The target is human C11orf68, a protein of the UPF0696 family. The site considered here combines a helix near its N-terminus, a second helix further along the chain, and a short helical stretch and loop toward its C-terminus.

Target sequence: EDGFTAEHLAAEAMAADMDPWLVFDARTTPATELDAWLAKYPPSQVTRYGDPGSPNSEPVGWIAVYGQGYSPNSGDVQGLQAAWEALQTSGRPITPGTLRQLAITHHVLSGKWLMHLAPGFKLDHAWAGIARAVVEGQLQVAKVSPRAKEGGRQVICVYTDDFTDRLGVLEADSAIRAAGIKCLLTYKPDVYTYLGIYRANRWHLCPTLYESRFQLGGSARGSRVLDRANNVELT

Starting design, a 92-residue minibinder: SVTIRVEVRDGDREYIFWWTVDSPEELRRIIELILEFLRELGVDEVTVEVEADSPEEAREIAEILRELFKELGFKDVTIRVEGDKVEVTGTL

A model of the two together, with the target as the first chain:
Amino acid sequence: EDGFTAEHLAAEAMAADMDPWLVFDARTTPATELDAWLAKYPPSQVTRYGDPGSPNSEPVGWIAVYGQGYSPNSGDVQGLQAAWEALQTSGRPITPGTLRQLAITHHVLSGKWLMHLAPGFKLDHAWAGIARAVVEGQLQVAKVSPRAKEGGRQVICVYTDDFTDRLGVLEADSAIRAAGIKCLLTYKPDVYTYLGIYRANRWHLCPTLYESRFQLGGSARGSRVLDRANNVELT
Amino acid sequence: SVTIRVEVRDGDREYIFWWTVDSPEELRRIIELILEFLRELGVDEVTVEVEADSPEEAREIAEILRELFKELGFKDVTIRVEGDKVEVTGTL
């Protein structure tokens, strides 16, 4: 933990998880209603705390779209944390391989592609493309942060269910690119979040596992993906 | 290091959050921010569970949590200390 700023960020993250979410759930809502919902709640105009003139009058923590096949499963998070505590006191080295093995053992395998965009048309257009890909079944679940009071970049998170399944992660990258997304993507396994391990940590672990950069090439894939842990290009 | 689990009940919804901190001082700062937010939000019930490095540290942490729950106006506060574990529950 890096002191005061990290503590504030943790509290703000909890607050967003706790506040109401605006959700389009394809499991219970017809796909024909998606475009109207997107027009009503563009992420560049949905405000974090329900500012005057915004489409929401209440706080919104996240705007989310759940696909037809979405089934939440966090795995054995409690066992993961107990094993992490034991590992820290054991004197054994803590490495990215250690985290991977903990995640596998405890079945805490989800992860997410992240993109950061300024409020405005590009963000809303990107979110709409992602949301359609989720409802059409190319992606399983995504969320986007609402507009903050101070402005600044917003984040779209596109989830995958198994960060150790490289093919599945790359398929999600391809689906994001097919939706017309050209910005930098970074991929972070949820195990780091559940253990409270952020970029500035005492073990020098890197929570970013993959980077994806758009690459013009004529194929539907359209990206170059780098494995940050091993510094190896996958594509 | 100290592992913190915060369970929040708000109506029929339940939220569980996890952190690892390096010291009881860091624990106090994080928990104070969290409880203050949860009090402002008006949730029904909060449970804070901490796994300490020793029974002595667990008792120290229990007193910190008791003080914080009391200062922030939580009601029906129950505290259980078992070995290295502390569990504090309070309602609003």
């Amino acid at each position: 933990e890096d002191g005061f700023t990290a503590e504030h960020l943790a509290a703000e993250a909890m607050a967003a998880d706790m506040d109401p979410w605006l959700v389009f759930d394809a499991r219970t809502t017809p796909a024909t209603e998606l475009d109207a919902w997107l027009a009503k709640y563009p992420p560049s105009q949905v405000t974090r705390y329900g500012d005057p003139g915004s489409p929401n009058s209440e706080p919104v923590g996240w705007i989310a779209v759940y696909g037809q096949g979405y089934s939440p499963n966090s795995g054995d998070v409690q066992g993961l944390q107990a094993a992490w505590e034991a590992l820290q006191t054991s004197g054994r080295p803590i490495t990215p391989g250690t985290l991977r093995q903990l995640a596998i053992t405890h079945h805490v395998l989800s992860g997410k592609w992240l993109m950061h965009l300024a409020p405005g048309f590009k963000l809303d257009h990107a979110w709409a493309g992602i949301a359609r890909a989720v409802v059409e079944g190319q992606l399983q679940v995504a969320k986007v942060s609402p507009r903050a009071k101070e402005g600044g970049r917003q984040v779209i998170c596109v989830y995958t269910d198994d960060f150790t399944d490289r093919l599945g992660v790359l398929e999600a990258d391809s689906a994001i690119r097919a939706a017309g997304i050209k910005c930098l993507l970074t991929y972070k396994p949820d195990v780091y979040t559940y253990l409270g391990i952020y970029r500035a940590n005492r073990w020098h672990l890197c929570p970013t596992l993959y980077e994806s950069r758009f690459q013009l090439g004529g194929s539907a894939r359209g990206s170059r993906v780098l494995d940050r842990a091993n510094n190896v290009e996958l594509t | 290091s100290v592992t913190i689990r915060v369970e929040v009940r708000d109506g029929d919804r339940e939220y569980i959050f996890w952190w690892t901190v390096d010291s009881p001082e860091e624990l106090r700062r994080i928990i104070e921010l969290i409880l203050e937010f949860l009090r402002e939000l008006g949730v029904d019930e909060v449970t804070v569970e901490v796994e300490a490095d020793s029974p002595e540290e667990a008792r120290e942490i229990a007193e910190i949590l008791r003080e914080l729950f009391k200062e922030l106006g939580f009601k029906d506060v129950t505290i259980r200390v078992e070995g290295d574990k502390v569990e504090v529950t309070g309602t609003l």

All structures and effects below are computed predictions, and none has been measured in a laboratory. Each round applies swaps to the reference, meaning the best design so far. The first reference is the starting design, which has no reliable placement on the target.

Round 1 swaps Trp18 to Tyr on the binder's second strand, and Ile30 to Phe, Leu33 to Met and Glu40 to Tyr on its first helix. In this binder, the set does not alter predicted binding, which stays poor. Neither version docks convincingly, so there are no contacts to compare, and the swaps are dropped.

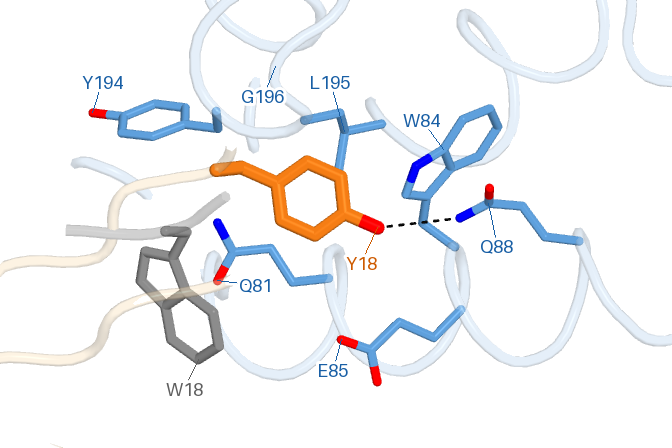
Binder Trp18 to Tyr, with the old side chain gray, the new one orange, and target residues including Gln81, Trp84 and Glu85 blue. Only one of the repeated predictions is pictured each time, with dashes for its possible hydrogen bonds; the text follows the consensus of the predictions, so the two can differ.

Round 2 takes only Trp18 to Tyr and Glu40 to Tyr. The model says this pair leaves the interface as poor as before. The binder still has no settled position, and the starting design remains the reference.

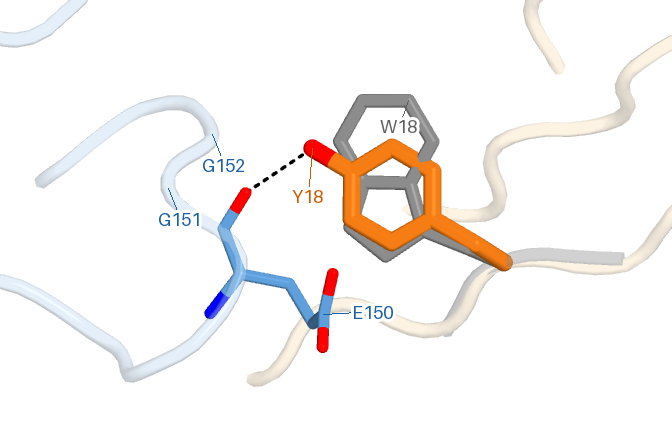
Binder Trp18 to Tyr, overlaid in the new pose beside target Glu150, Gly151 and Gly152.

Round 3 swaps Ile30 to Phe on the first helix and Lys85 to Arg on the fifth strand. Introduced into this binder, they are a large improvement for predicted binding. A defined pose emerges, with Phe30 against target Glu7 and Ala10, while binder Arg85 makes no lasting contact. A broad ring plausibly suits the shallow surface around a small alanine. Neither swap is isolated, however, and Phe30 did not rescue round 1. Both are carried forward.

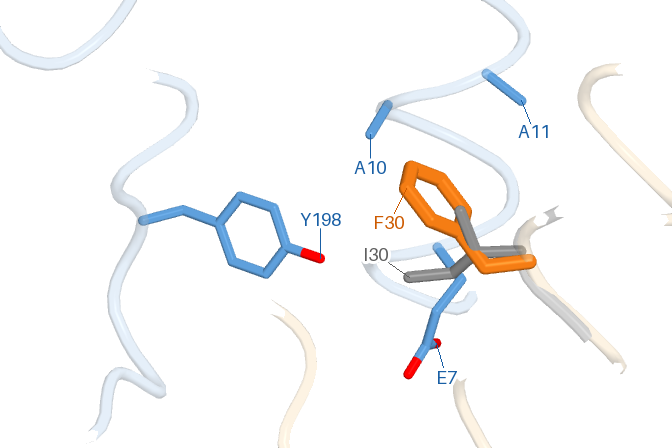
Binder Ile30 to Phe, overlaid in the new pose beside target Glu7, Ala10, Ala11 and Tyr198.

Round 4 swaps Ile16 to His on the second strand and Phe30 to Lys. Per the computation, this appears to compromise binding severely. In the reference, Ile16 touches target Gln81 and hydrogen-bonds to it through the backbone, and Phe30 covers target Glu7 and Ala10. The variant cannot be placed reliably. Lysine may be a poor substitute for the ring, even near a glutamate, although His16 could share the blame. Neither is kept.

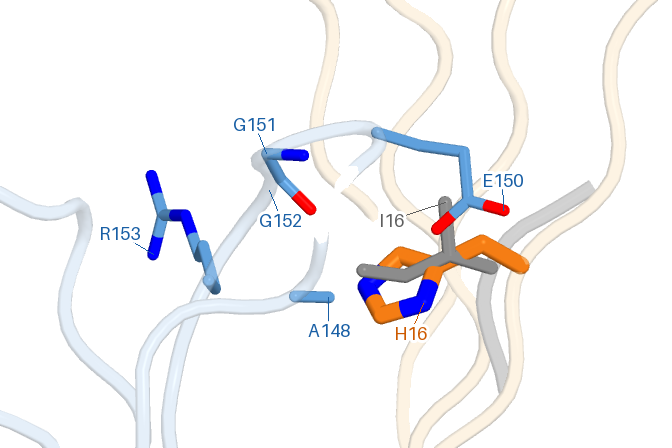
Binder Ile16 to His, overlaid in the new pose beside target Ala148, Glu150 and Arg153.

In round 5, swap Trp18 to Tyr and, on the first helix, Phe37 to Trp, and the design ends up a much stronger predicted binder. Tyr18 retains the packing against target Gln81, Trp84, Glu85 and Leu195, losing a backbone hydrogen bond with Gly196 but gaining a hydrogen bond to Glu85. Trp37 lies over target Ala11, Glu12 and Ala15, as Phe37 did. Binder Ser1 also leaves target Arg202 for Gln88 and Trp203. A hydroxyl suited to a carboxylate and a larger ring over the alanines may both contribute. Both swaps enter the reference.

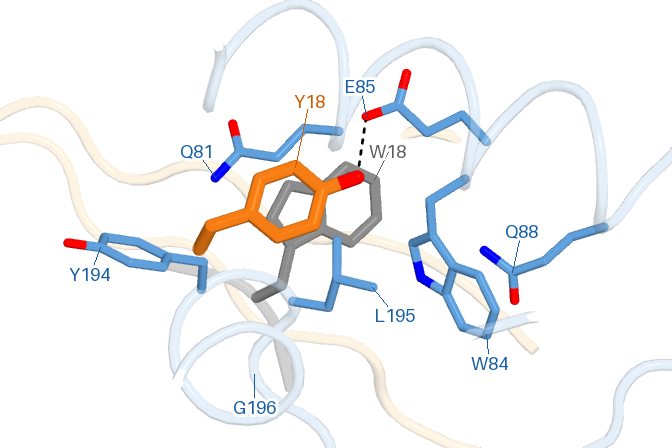
Binder Trp18 to Tyr among target Gln81, Trp84, Glu85 and Leu195.

Round 6 swaps Val8 to Ile on the first strand, Glu14 to Thr and Thr20 to Val on the second, and Asp22 to Glu in the following loop. In this binder, the combination reduces predicted binding. The pose changes: positions 20 and 22 abandon target Trp84, Leu195, Gly196, Arg202 and Trp203 for Ser219 and Arg221. A new salt bridge from Glu22 to target Arg221 apparently fails to make up for the lost network. The reference stands.

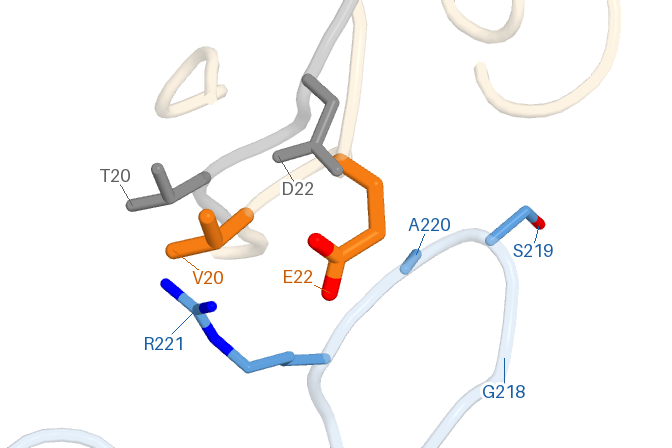
Binder Thr20 to Val and Asp22 to Glu, overlaid in the new pose beside target Ser219 and Arg221.

Round 7 pairs Glu14 to Thr with Glu26 to Lys, the latter on the first helix. The model says this greatly weakens the interface. Glu14 has no stable target partner, and Glu26 sits near the like-charged target Glu7, so reversing its charge might seem helpful. Yet no dependable pose survives, a result the contacts do not explain. Both swaps are discarded.

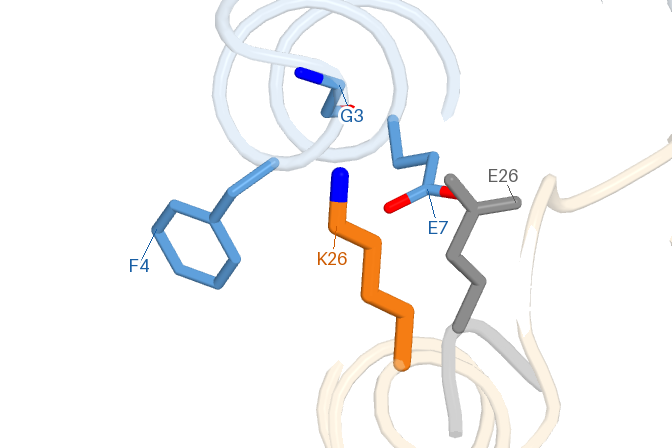
Binder Glu26 to Lys beside target Gly3, Phe4 and Glu7.

Round 8 makes one swap, Ile16 to Arg. Introduced into this binder, it is a major setback for predicted binding. Ile16 has no persistent contact in the current reference, whereas Arg16 forms a backbone hydrogen bond to target Glu171 in a different pose. A long, charged side chain here may disfavor the original docking of the strand. Ile16 stays.

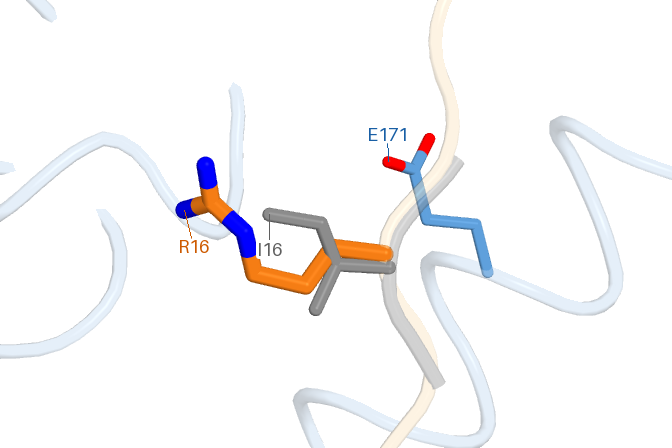
Binder Ile16 to Arg, overlaid in the new pose beside target Glu171.

Round 9 swaps Val8 to Ile, Tyr15 to Trp and Ile16 to Tyr on the strands, with Glu26 to Arg and Arg29 to Lys on the first helix. Per the computation, the set appears to compromise binding badly. The reference rests Tyr15 on target Met18 and forms a salt bridge from Arg29 to target Glu7. The variant has no trustworthy placement, so the damage cannot be traced to any one swap. None is retained.

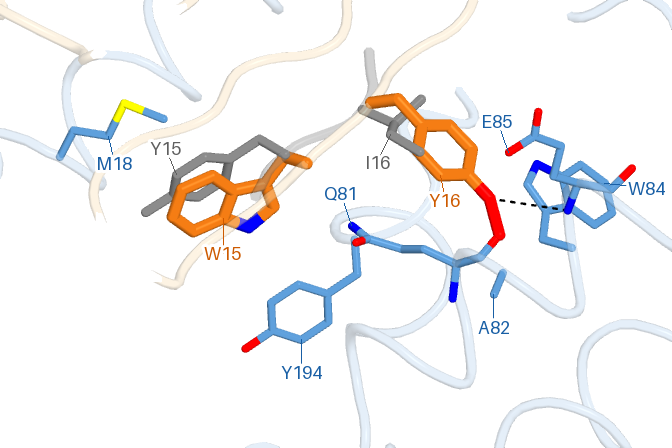
Binder Ile16 to Tyr and Tyr15 to Trp, overlaid in the new pose with target Met18, Gln81, Trp84 and Glu85.

In round 10, swap Glu40 to Tyr, Glu51 to Lys on the third strand, and Arg85 back to Lys, and the design ends up a far stronger predicted binder. Position 51, previously without a partner, now lies against target Glu85. Binder Lys85 forms a salt bridge with that same glutamate, which Arg85 only grazed. Tyr40 makes no consistent contact, and the bridge from Arg29 to target Glu7 is lost. Better charge matching around target Glu85 is a reasonable inference, though no swap is isolated. All three are carried forward.

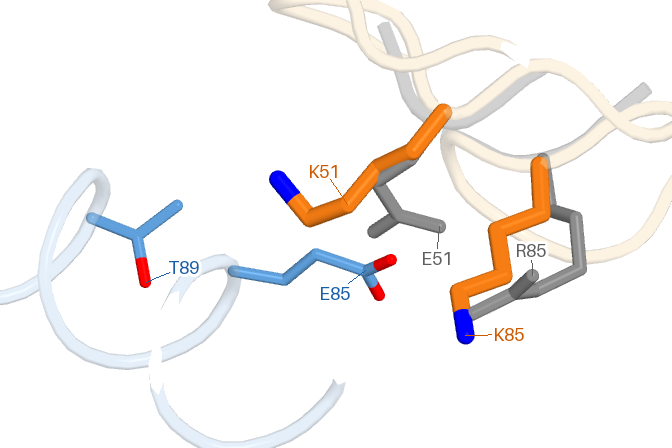
Binder Glu51 to Lys and Arg85 to Lys beside target Glu85 and Thr89.

Round 11 swaps Thr3 to Val on the first strand and Tyr15 to Trp. The model says these sharply weaken the interface. Thr3 leans on target Glu85, whereas Val3 merely brushes Gln88. Trp15 still meets target Met18 but lacks the tyrosine's hydrogen bond to its backbone. Binder Ser1 also shifts from target Gln88 and Trp203 to Arg202. Each swap removes a hydroxyl, and either loss could matter. The reference is unchanged.

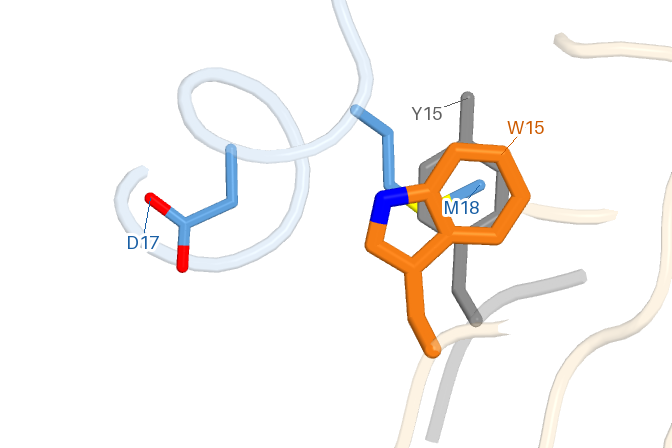
Binder Tyr15 to Trp beside target Asp17 and Met18.

Round 12 swaps Val8 to Ile, Thr20 to Val and Asp22 to Glu. In this binder, they greatly reduce predicted binding. Thr20 hydrogen-bonds to target Trp84 and the backbones of Leu195 and Gly196. Valine, similar in shape but lacking the hydroxyl, keeps none of these bonds. Glu22 loses the aspartate's hold on target Asn201 and Arg202. Closer packing of Ile8 on target Met18 apparently cannot compensate, and the set is dropped.

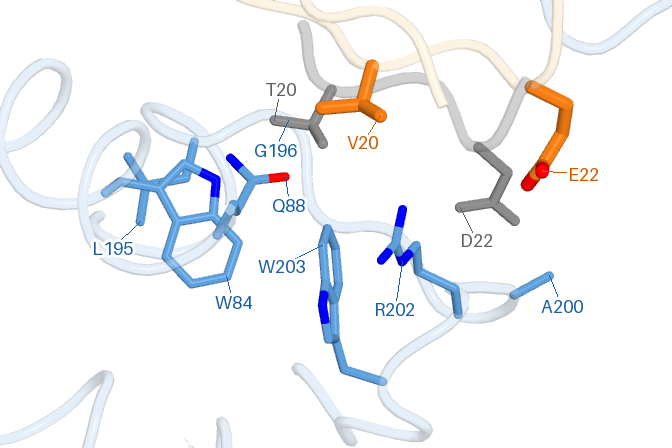
Binder Thr20 to Val and Asp22 to Glu among target Trp84, Leu195, Gly196 and Arg202.

Round 13 applies just Thr20 to Val and Asp22 to Glu. Introduced together, they are a large setback for modelled binding, so the loss does not require Ile8. Glu22 now forms a salt bridge with target Arg202 in place of the aspartate's hydrogen bond to its backbone, but Val20 only skims target Gln88. The missing threonine network is again a likely cause. Neither swap is adopted.

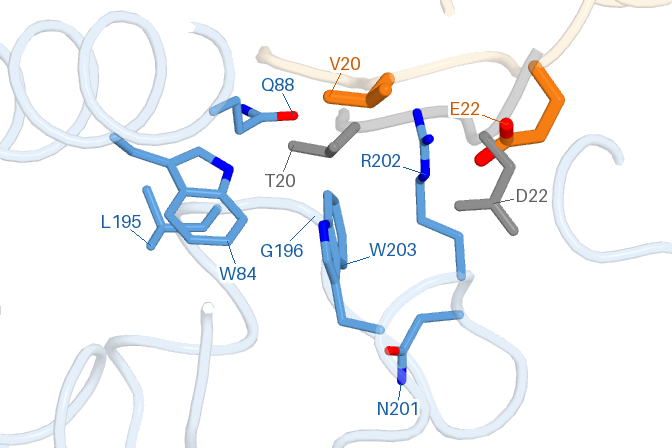
Binder Thr20 to Val and Asp22 to Glu among target Trp84, Gln88, Asn201 and Arg202.

Round 14 swaps Ile16 to Tyr alone. Per the computation, it appears to be roughly neutral. Ile16 makes only glancing contact with target Gln78, and Tyr16 finds no regular partner. Elsewhere, binder Arg5 gains a salt bridge with target Glu85, while binder Phe17 loses touch with target Asp17. Since a bulky ring is tolerated, size alone probably does not explain the arginine result in round 8. The reference keeps Ile16.

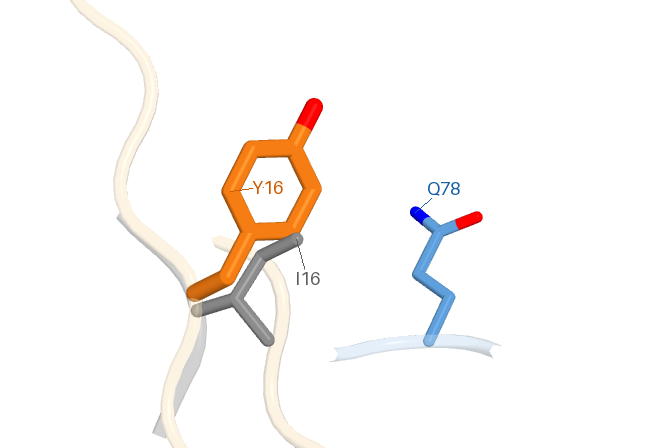
Binder Ile16 to Tyr beside target Gln78.

In round 15, swap Val8 to Ile and Thr20 to Val, and the design ends up a much weaker predicted binder. Ile8 meets target Met18 and Val20 still touches target Trp203, but the threonine's hydrogen bonds vanish even with Asp22 retained. Binder Ser1 again leaves target Gln88 and Trp203. Val20 is never tested alone, but every variant carrying it fares worse, which suggests that the hydroxyl matters. These swaps are dropped.

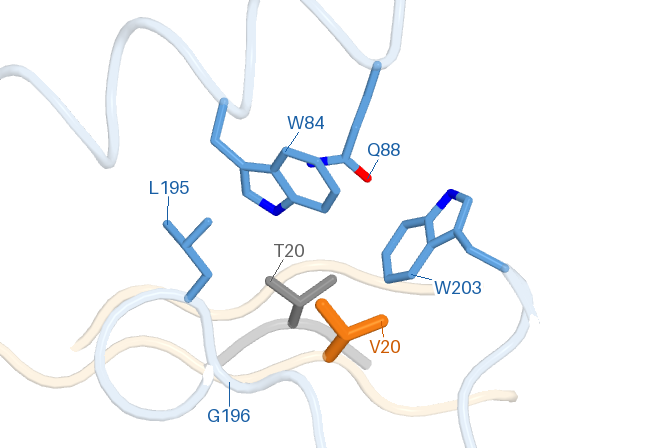
Binder Thr20 to Val among target Trp84, Leu195, Gly196 and Trp203.

The best design overall comes from round 10, with a confidently modelled interface and far better predicted binding than the start. Its net changes are Trp18 to Tyr, Ile30 to Phe, Phe37 to Trp, Glu40 to Tyr and Glu51 to Lys.

Final sequence: SVTIRVEVRDGDREYIFYWTVDSPEELRRFIELILEWLRYLGVDEVTVEVKADSPEEAREIAEILRELFKELGFKDVTIRVEGDKVEVTGTL

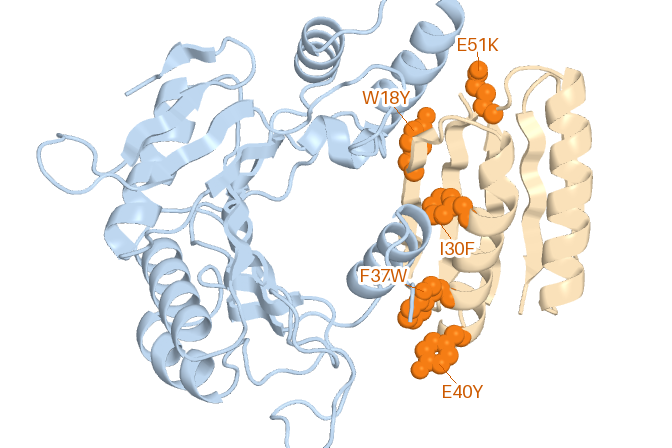
The final complex, with the target pale blue, the binder pale orange, and side chains that differ from the start as orange spheres.

The predictions favor a binder that covers the target's N-terminal helix, from Glu7 to Met18, with aromatic and aliphatic side chains. Here Phe30, Leu33, Ile34, Trp37, Leu38 and Leu41 supply that surface from the binder's helix, joined by Tyr15, Phe17 and Trp19 from its second strand. The rest of the site appears to reward precise polar contacts: a tyrosine at 18 bonding to target Glu85, a threonine at 20 linking target Trp84, Leu195 and Gly196, an aspartate at 22 against target Arg202, and a serine at 1 beside target Gln88 and Trp203. Lysines at binder positions 51 and 85 complement target Glu85.

The predictions disfavor arginine at binder position 16, although tyrosine is tolerated there. On the less direct evidence of combined swaps, they also argue against lysine at 30, a positive charge at 26, glutamate at 22, and removing the hydroxyl at 3, 15 or, most consistently, 20.